Our target is a ribose-phosphate pyrophosphokinase N-terminal domain-containing protein from the FCB group, possibly just one domain of it: MPELKLFAGRSNPRLAERIAKLVGQRLGECQIRNFSDGEIWVKYAENIRGSDVFIIQSTNPPADNLMELLIMVDAARRASARRVTAVIP

Our starting binder is a nanobody: QVQLVESGGGLVQAGGSLRLSCAVSGRTSSVYAVGWFRQAPGKEREFVAGIRWSTGRTYVADSAKGRFTISRDNAKNSVYLQMDSLKPEDTALYYCAALAEIARTGSGFIIPDLYWGQGTQVTVSS

In silico complex, binder last:
Amino acid sequence: MPELKLFAGRSNPRLAERIAKLVGQRLGECQIRNFSDGEIWVKYAENIRGSDVFIIQSTNPPADNLMELLIMVDAARRASARRVTAVIP
Amino acid sequence: QVQLVESGGGLVQAGGSLRLSCAVSGRTSSVYAVGWFRQAPGKEREFVAGIRWSTGRTYVADSAKGRFTISRDNAKNSVYLQMDSLKPEDTALYYCAALAEIARTGSGFIIPDLYWGQGTQVTVSS
Repeated sequence: MPELKLFAGRSNPRLAERIAKLVGQRLGECQIRNFSDGEIWVKYAENIRGSDVFIIQSTNPPADNLMELLIMVDAARRASARRVTAVIP
Repeated sequence: QVQLVESGGGLVQAGGSLRLSCAVSGRTSSVYAVGWFRQAPGKEREFVAGIRWSTGRTYVADSAKGRFTISRDNAKNSVYLQMDSLKPEDTALYYCAALAEIARTGSGFIIPDLYWGQGTQVTVSS
């Protein structure tokens, strides 16, 4: 069976932790950084190949929150996640 | 399903300008955002700029602020990347991408994915 992996963007970390506790899972390790030249970079610090990945991210304004979700979805597909699902409160 | 076609790439001298276009077609009602990415040889693909589809609000990566502008023409379902003050470091294959809902779960969660164009080459010579 594919493993379920739960990750959070930066928009509402407290809500993401509360959701993780309610479902009995820890948040997976994901690095989200802005480099000095302004590049947004996302790296999943766990092996998510073949996993069902859930991303918790509020997408309300500003546009940064939605763009961060876009980049997290791209990074998950590039890391060969089997399925990507967004939890958008 | 969503389809994306980029155009406007080419060869330009440093300090010059180009305008990239991305025509978005298909199930455009499922689109949340459209963004531009670029990939230079030997480097990872990087985000450049994006626009929220419903409102037109924009975000531009810090490396492109002040030089690149993203905009949208609702009548044509097109997104533009105006690139000014171009530098050789901007040389890359530029991709348009749409973040769109492809399905919903029974619990109402969203299954999103990215639809990609084929890319358009921008080459900035010194």

The site combines a largely hydrophobic target helix, from A63 to R78, with a strand running from R83 to I88. The nanobody's framework and CDR loops cover the helix, while CDR3 also lies along the strand. Residues are numbered sequentially along each chain, without an antibody scheme. Every structure and outcome here is computed, and none is measured.

## Variant 1: L114G

We begin in CDR3 with L114G, a large predicted loss. The leucine rests against target L70, V73 and D74, and with glycine the model cannot place the binder reliably. Lost hydrophobic contact, a looser loop, or both could be responsible.

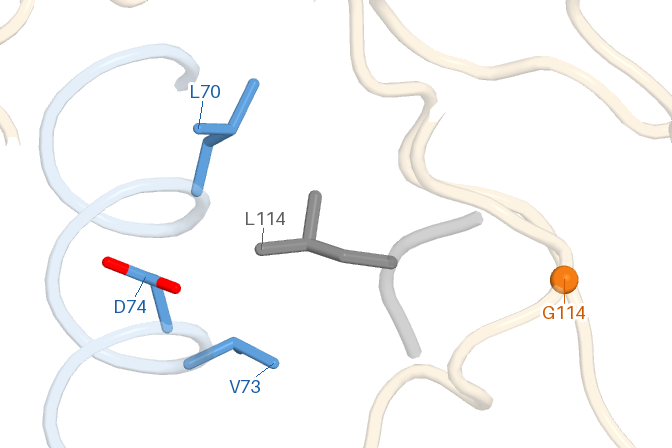
L114G on the earlier pose, with the old side chain gray, the new residue orange, and target L70, V73 and D74 blue. Here and below, any dashes link polar atoms that lie close in one sampled model; the text follows the consensus of the predictions, so the two can differ.

## Variant 2: R57S+P112A

With R57S+P112A, the modelled interaction gets much stronger. Binder position 57 only grazes the target either way. P112 lies against target T85 and A86, whereas alanine makes a backbone hydrogen bond with A86. Unlike proline, alanine has a backbone NH to offer a strand, a plausible explanation, though neither replacement is tested alone. Binder E44 also gains a salt bridge to target R78. This becomes the running best.

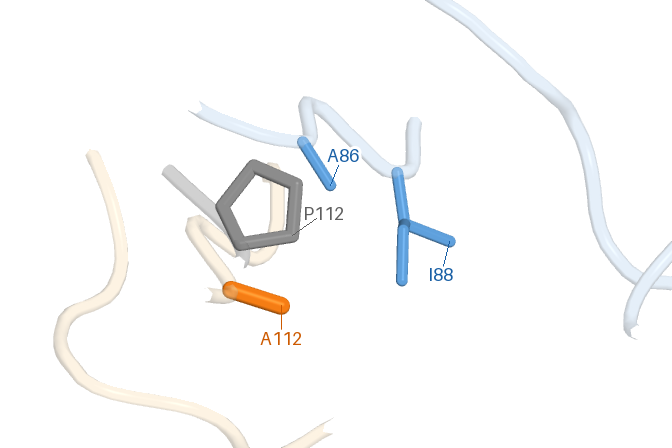
P112A beside target A86 and I88, with the old binder laid onto the new pose.

## Variant 3: I51Y+F109I

I51Y+F109I comes out far behind in the prediction. Binder F109 reaches target I19, V87 and P89, while the smaller isoleucine keeps only P89. Binder position 51 merely brushes target M67 before and after, although a bulky tyrosine could disturb the nanobody itself. This pair cannot separate the two effects.

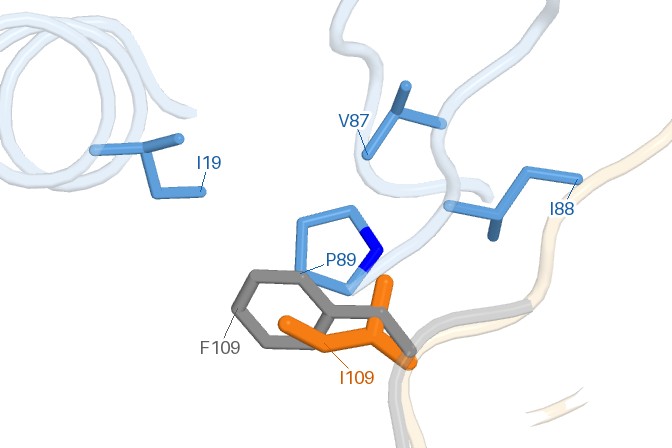
F109I with target I19, V87, I88 and P89.

## Variant 4: Y59H+I110P

The predicted effect of Y59H+I110P is strongly negative. Histidine keeps the tyrosine's hydrogen bond to the target's G38 backbone and its contacts with I40 and M67, and now hydrogen-bonds to D64. Proline, like isoleucine, touches target I88 and bonds to its backbone. These similar contacts do not explain the loss, though proline may strain CDR3.

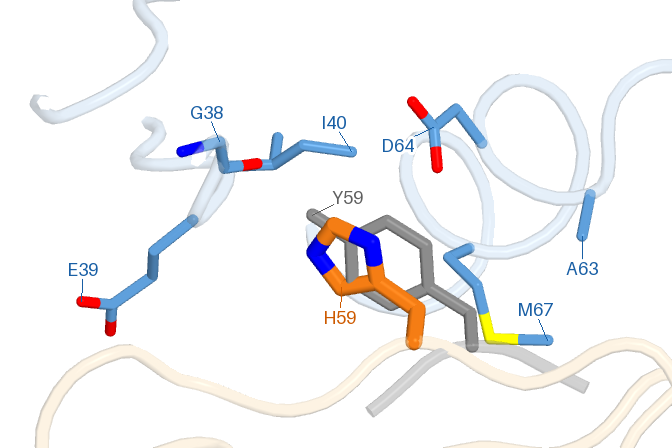
Y59H among target G38, I40, D64 and M67.

## Variant 5: R52N+A112P

R52N+A112P is much less likely to bind, by the model. The shorter asparagine still touches target L66 but loses arginine's hydrogen bond to the T59 backbone. Restoring proline trades the backbone bond with target A86 for packing along V84 to A86, and the salt bridge to target R78 disappears. Either replacement could be costly.

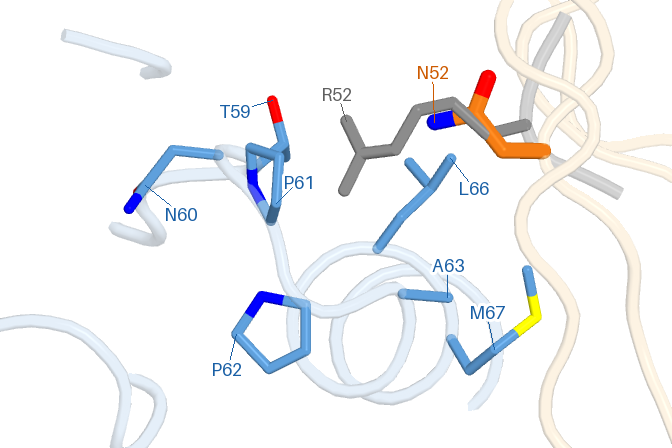
R52N near target T59, L66 and M67.

## Variant 6: A103G

A103G leaves the prediction essentially unchanged. Neither residue makes a lasting contact with the target, so this CDR3 methyl group seems to contribute little. The running best keeps its alanine.

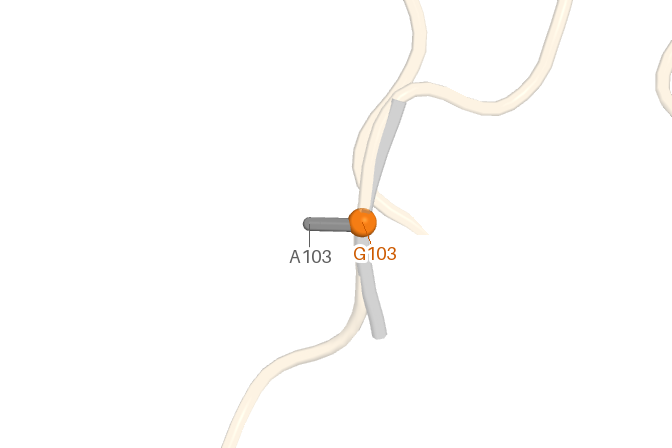
A103G, with no target residue close enough to draw.

## Variant 7: Y59L+L99I

Y59L+L99I makes the modelled interaction much weaker. Binder Y59 spans target I40, D64 and M67 and hydrogen-bonds to G38. Leucine, lacking both ring and hydroxyl, holds only M67. Meanwhile, isoleucine at binder position 99 shifts contact from target L69 and L70 to L66 and L69. Hydrophobic character alone is apparently insufficient at one or both positions.

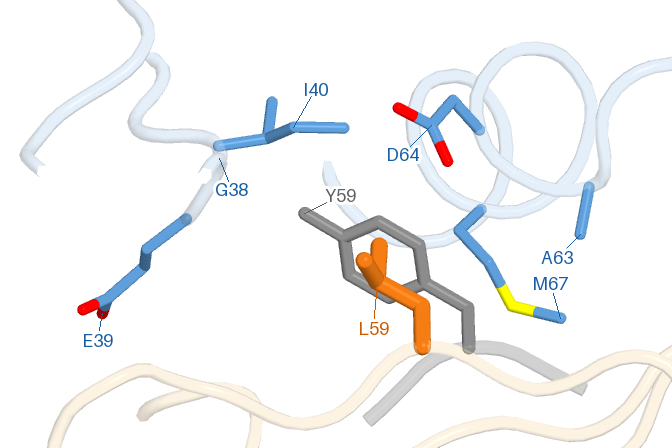
Y59L facing target G38, I40, D64 and M67.

## Variant 8: L99A+D113S

For L99A+D113S, we see a large predicted loss. In the running best, binder L99 sits on target L69 and L70, and binder D113 forms a salt bridge with target R77. The variant has no dependable pose, perhaps because it gives up hydrophobic bulk and a complementary charge together.

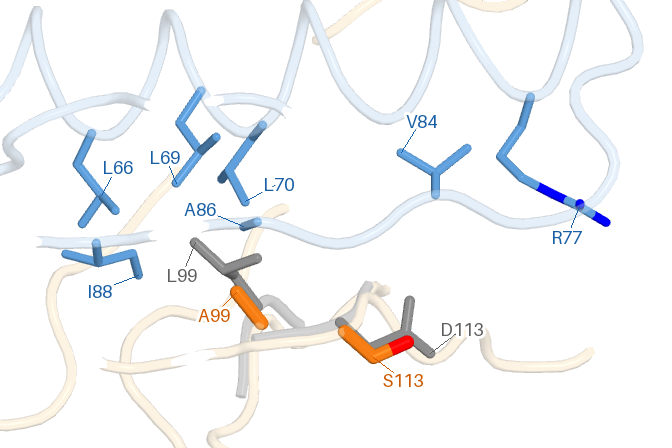
L99A+D113S with target residues including L69, L70 and R77.

## Variant 9: I110V+A112P

In the prediction, I110V+A112P falls far behind. Valine still touches target I88, but the backbone bond from binder position 110 moves from I88 to A86. Proline loses alanine's bond to A86, and the pose shifts. Notice that the starting design, also with P112, pairs this way, which suggests that alanine helps hold a more favorable alignment along the strand.

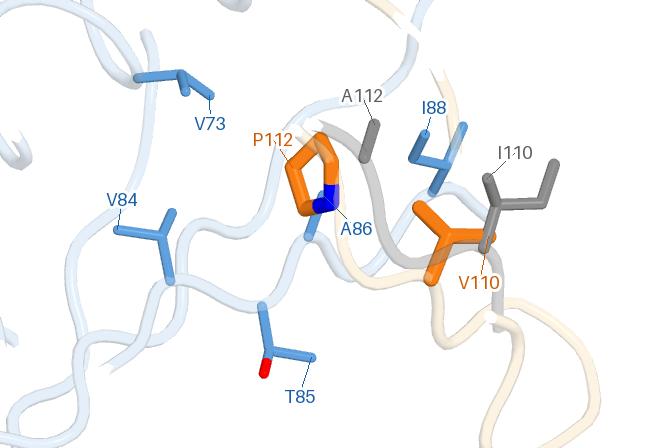
I110V+A112P near target V73, V84, T85, A86 and I88, with the old binder laid onto the new pose.

## Variant 10: F109I+I111L

F109I+I111L comes out ahead in the prediction and becomes the running best. Binder I109 again keeps only target P89, but L111 touches both T85 and V87, where isoleucine reaches just V87. Leucine may cover the strand better. Since F109I also appears in variant 3, either I51Y drives that loss or I111L compensates here, or both.

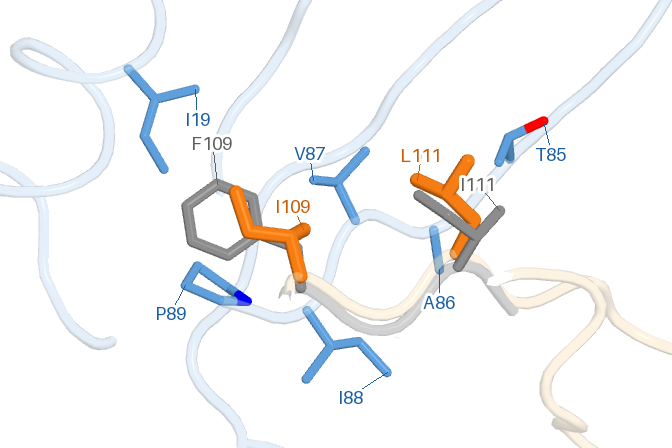
F109I+I111L beside target I19, T85, V87 and P89.

## Variant 11: D113E

D113E has a positive predicted effect. In the current running best, the aspartate only skims target V84. Glutamate carries the same charge one carbon farther out and forms a salt bridge with target R83, so reach probably explains the gain. Elsewhere, binder Y32 picks up target T59 and I88, while binder Y59 lets go of target G38 and I40. We carry this replacement forward.

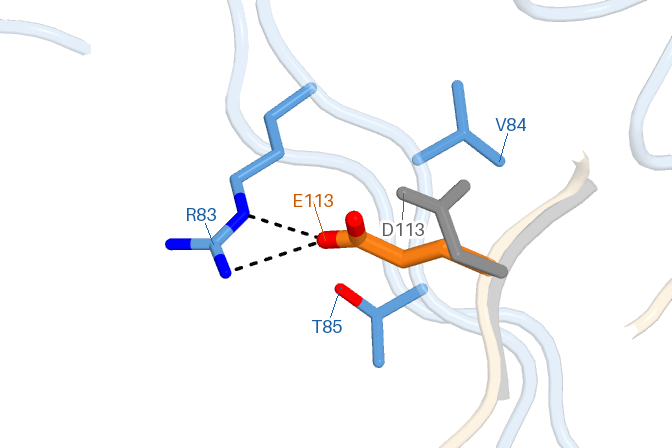
D113E alongside target R83, V84 and T85.

## Variant 12: I110L

With I110L, the modelled interaction holds about level. Both isomers lie against target I88 and keep the backbone hydrogen bond to it, so the exact branching seems unimportant here. The running best retains isoleucine.

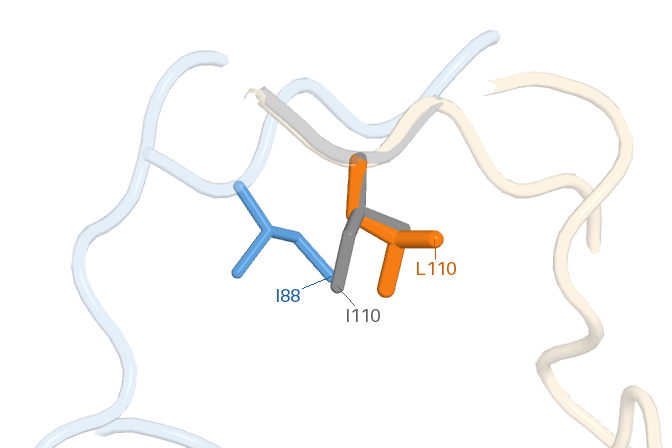
I110L next to target I88.

## Variant 13: Y32T

Y32T, in CDR1, is about as likely to bind, by the model, and is not kept. Tyrosine hydrogen-bonds to target T59 and touches L66 and I88, while threonine retains only L66. Other contacts rearrange, with binder Y59 regaining its bond to target G38, which may offset what is lost.

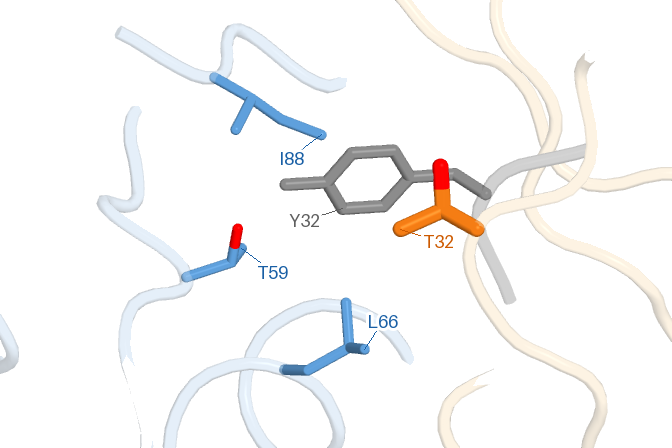
Y32T with target T59, L66 and I88.

## Variant 14: Y32R

Y32R brings no clear predicted gain or loss, so tyrosine stays. Arginine makes only glancing contact with target T59, L66 and I88, and the hydrogen bond to T59 is gone. Taken with threonine, this suggests that the tyrosine's contacts are dispensable.

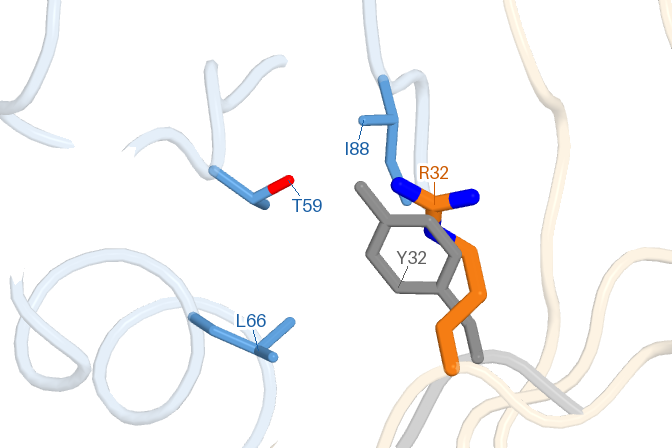
Y32R with target T59, L66 and I88.

## Variant 15: I51D+S57F

The modelled interaction gets weaker with I51D+S57F. Binder I51 has only a faint contact with target M67, and neither new residue steadily touches the target. The effect may be indirect, with a charge at position 51 unsettling CDR2. Nearby, binder Y59 loses target D64, and binder D62 loses its hydrogen bond to target G38.

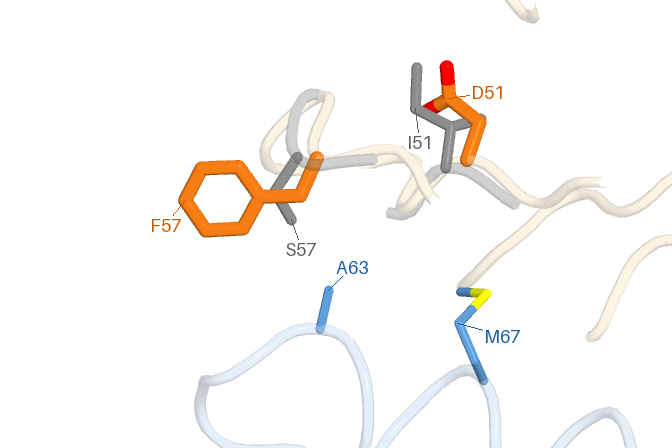
I51D+S57F near target A63 and M67.

## Variant 16: L99F

L99F produces a large predicted loss. Phenylalanine keeps leucine's contacts with target L69 and L70 and adds L66, A86 and I88. Touching more residues does not guarantee a better fit, and the ring may crowd the space between helix and strand.

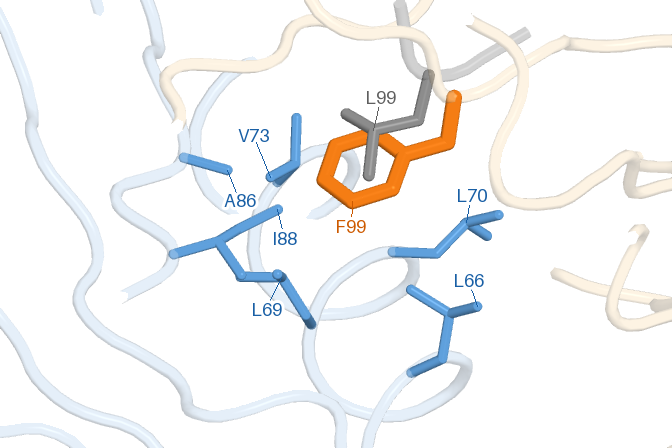
L99F among target L66, L69, L70, V73, A86 and I88.

## What the predictions favor

The overall best is variant 11, which carries R57S+F109I+I111L+P112A+D113E and comes out far ahead of the start, with a confidently predicted interface: QVQLVESGGGLVQAGGSLRLSCAVSGRTSSVYAVGWFRQAPGKEREFVAGIRWSTGSTYVADSAKGRFTISRDNAKNSVYLQMDSLKPEDTALYYCAALAEIARTGSGIILAELYWGQGTQVTVSS

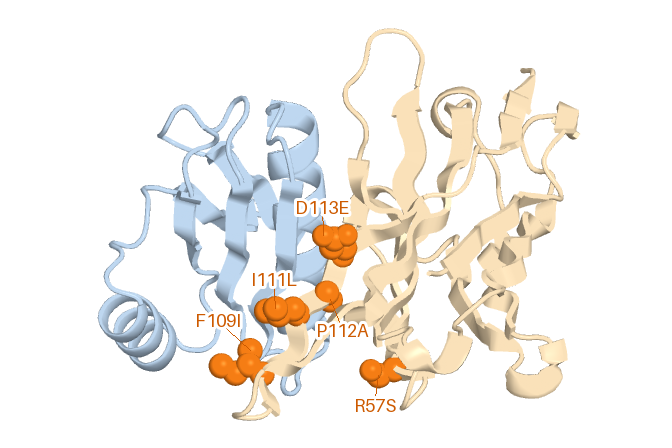
The final complex, with the target pale blue, the binder pale orange, and side chains that differ from the start as orange spheres.

Along the target strand, the predictions favor CDR3 backbone bonds to I88 and A86, made by isoleucine or leucine at binder position 110 and alanine at 112. They also favor the hydrophobic binder pair I109 and L111, and a glutamate at 113 that reaches target R83.

Over the helix, they favor keeping binder L99 and L114. Binder F37, F47 and Y59 supply aromatic cover, and R52 bonds to the target's T59 backbone, although none of these four is tested alone. Binder positions 32 and 103 tolerate the replacements tried.

The clearest things to avoid in the binder are glycine at 114 and phenylalanine at 99. With less certainty, because the evidence comes from paired replacements, the predictions also discourage proline at 110 or 112, tyrosine or aspartate at 51, and giving up Y59.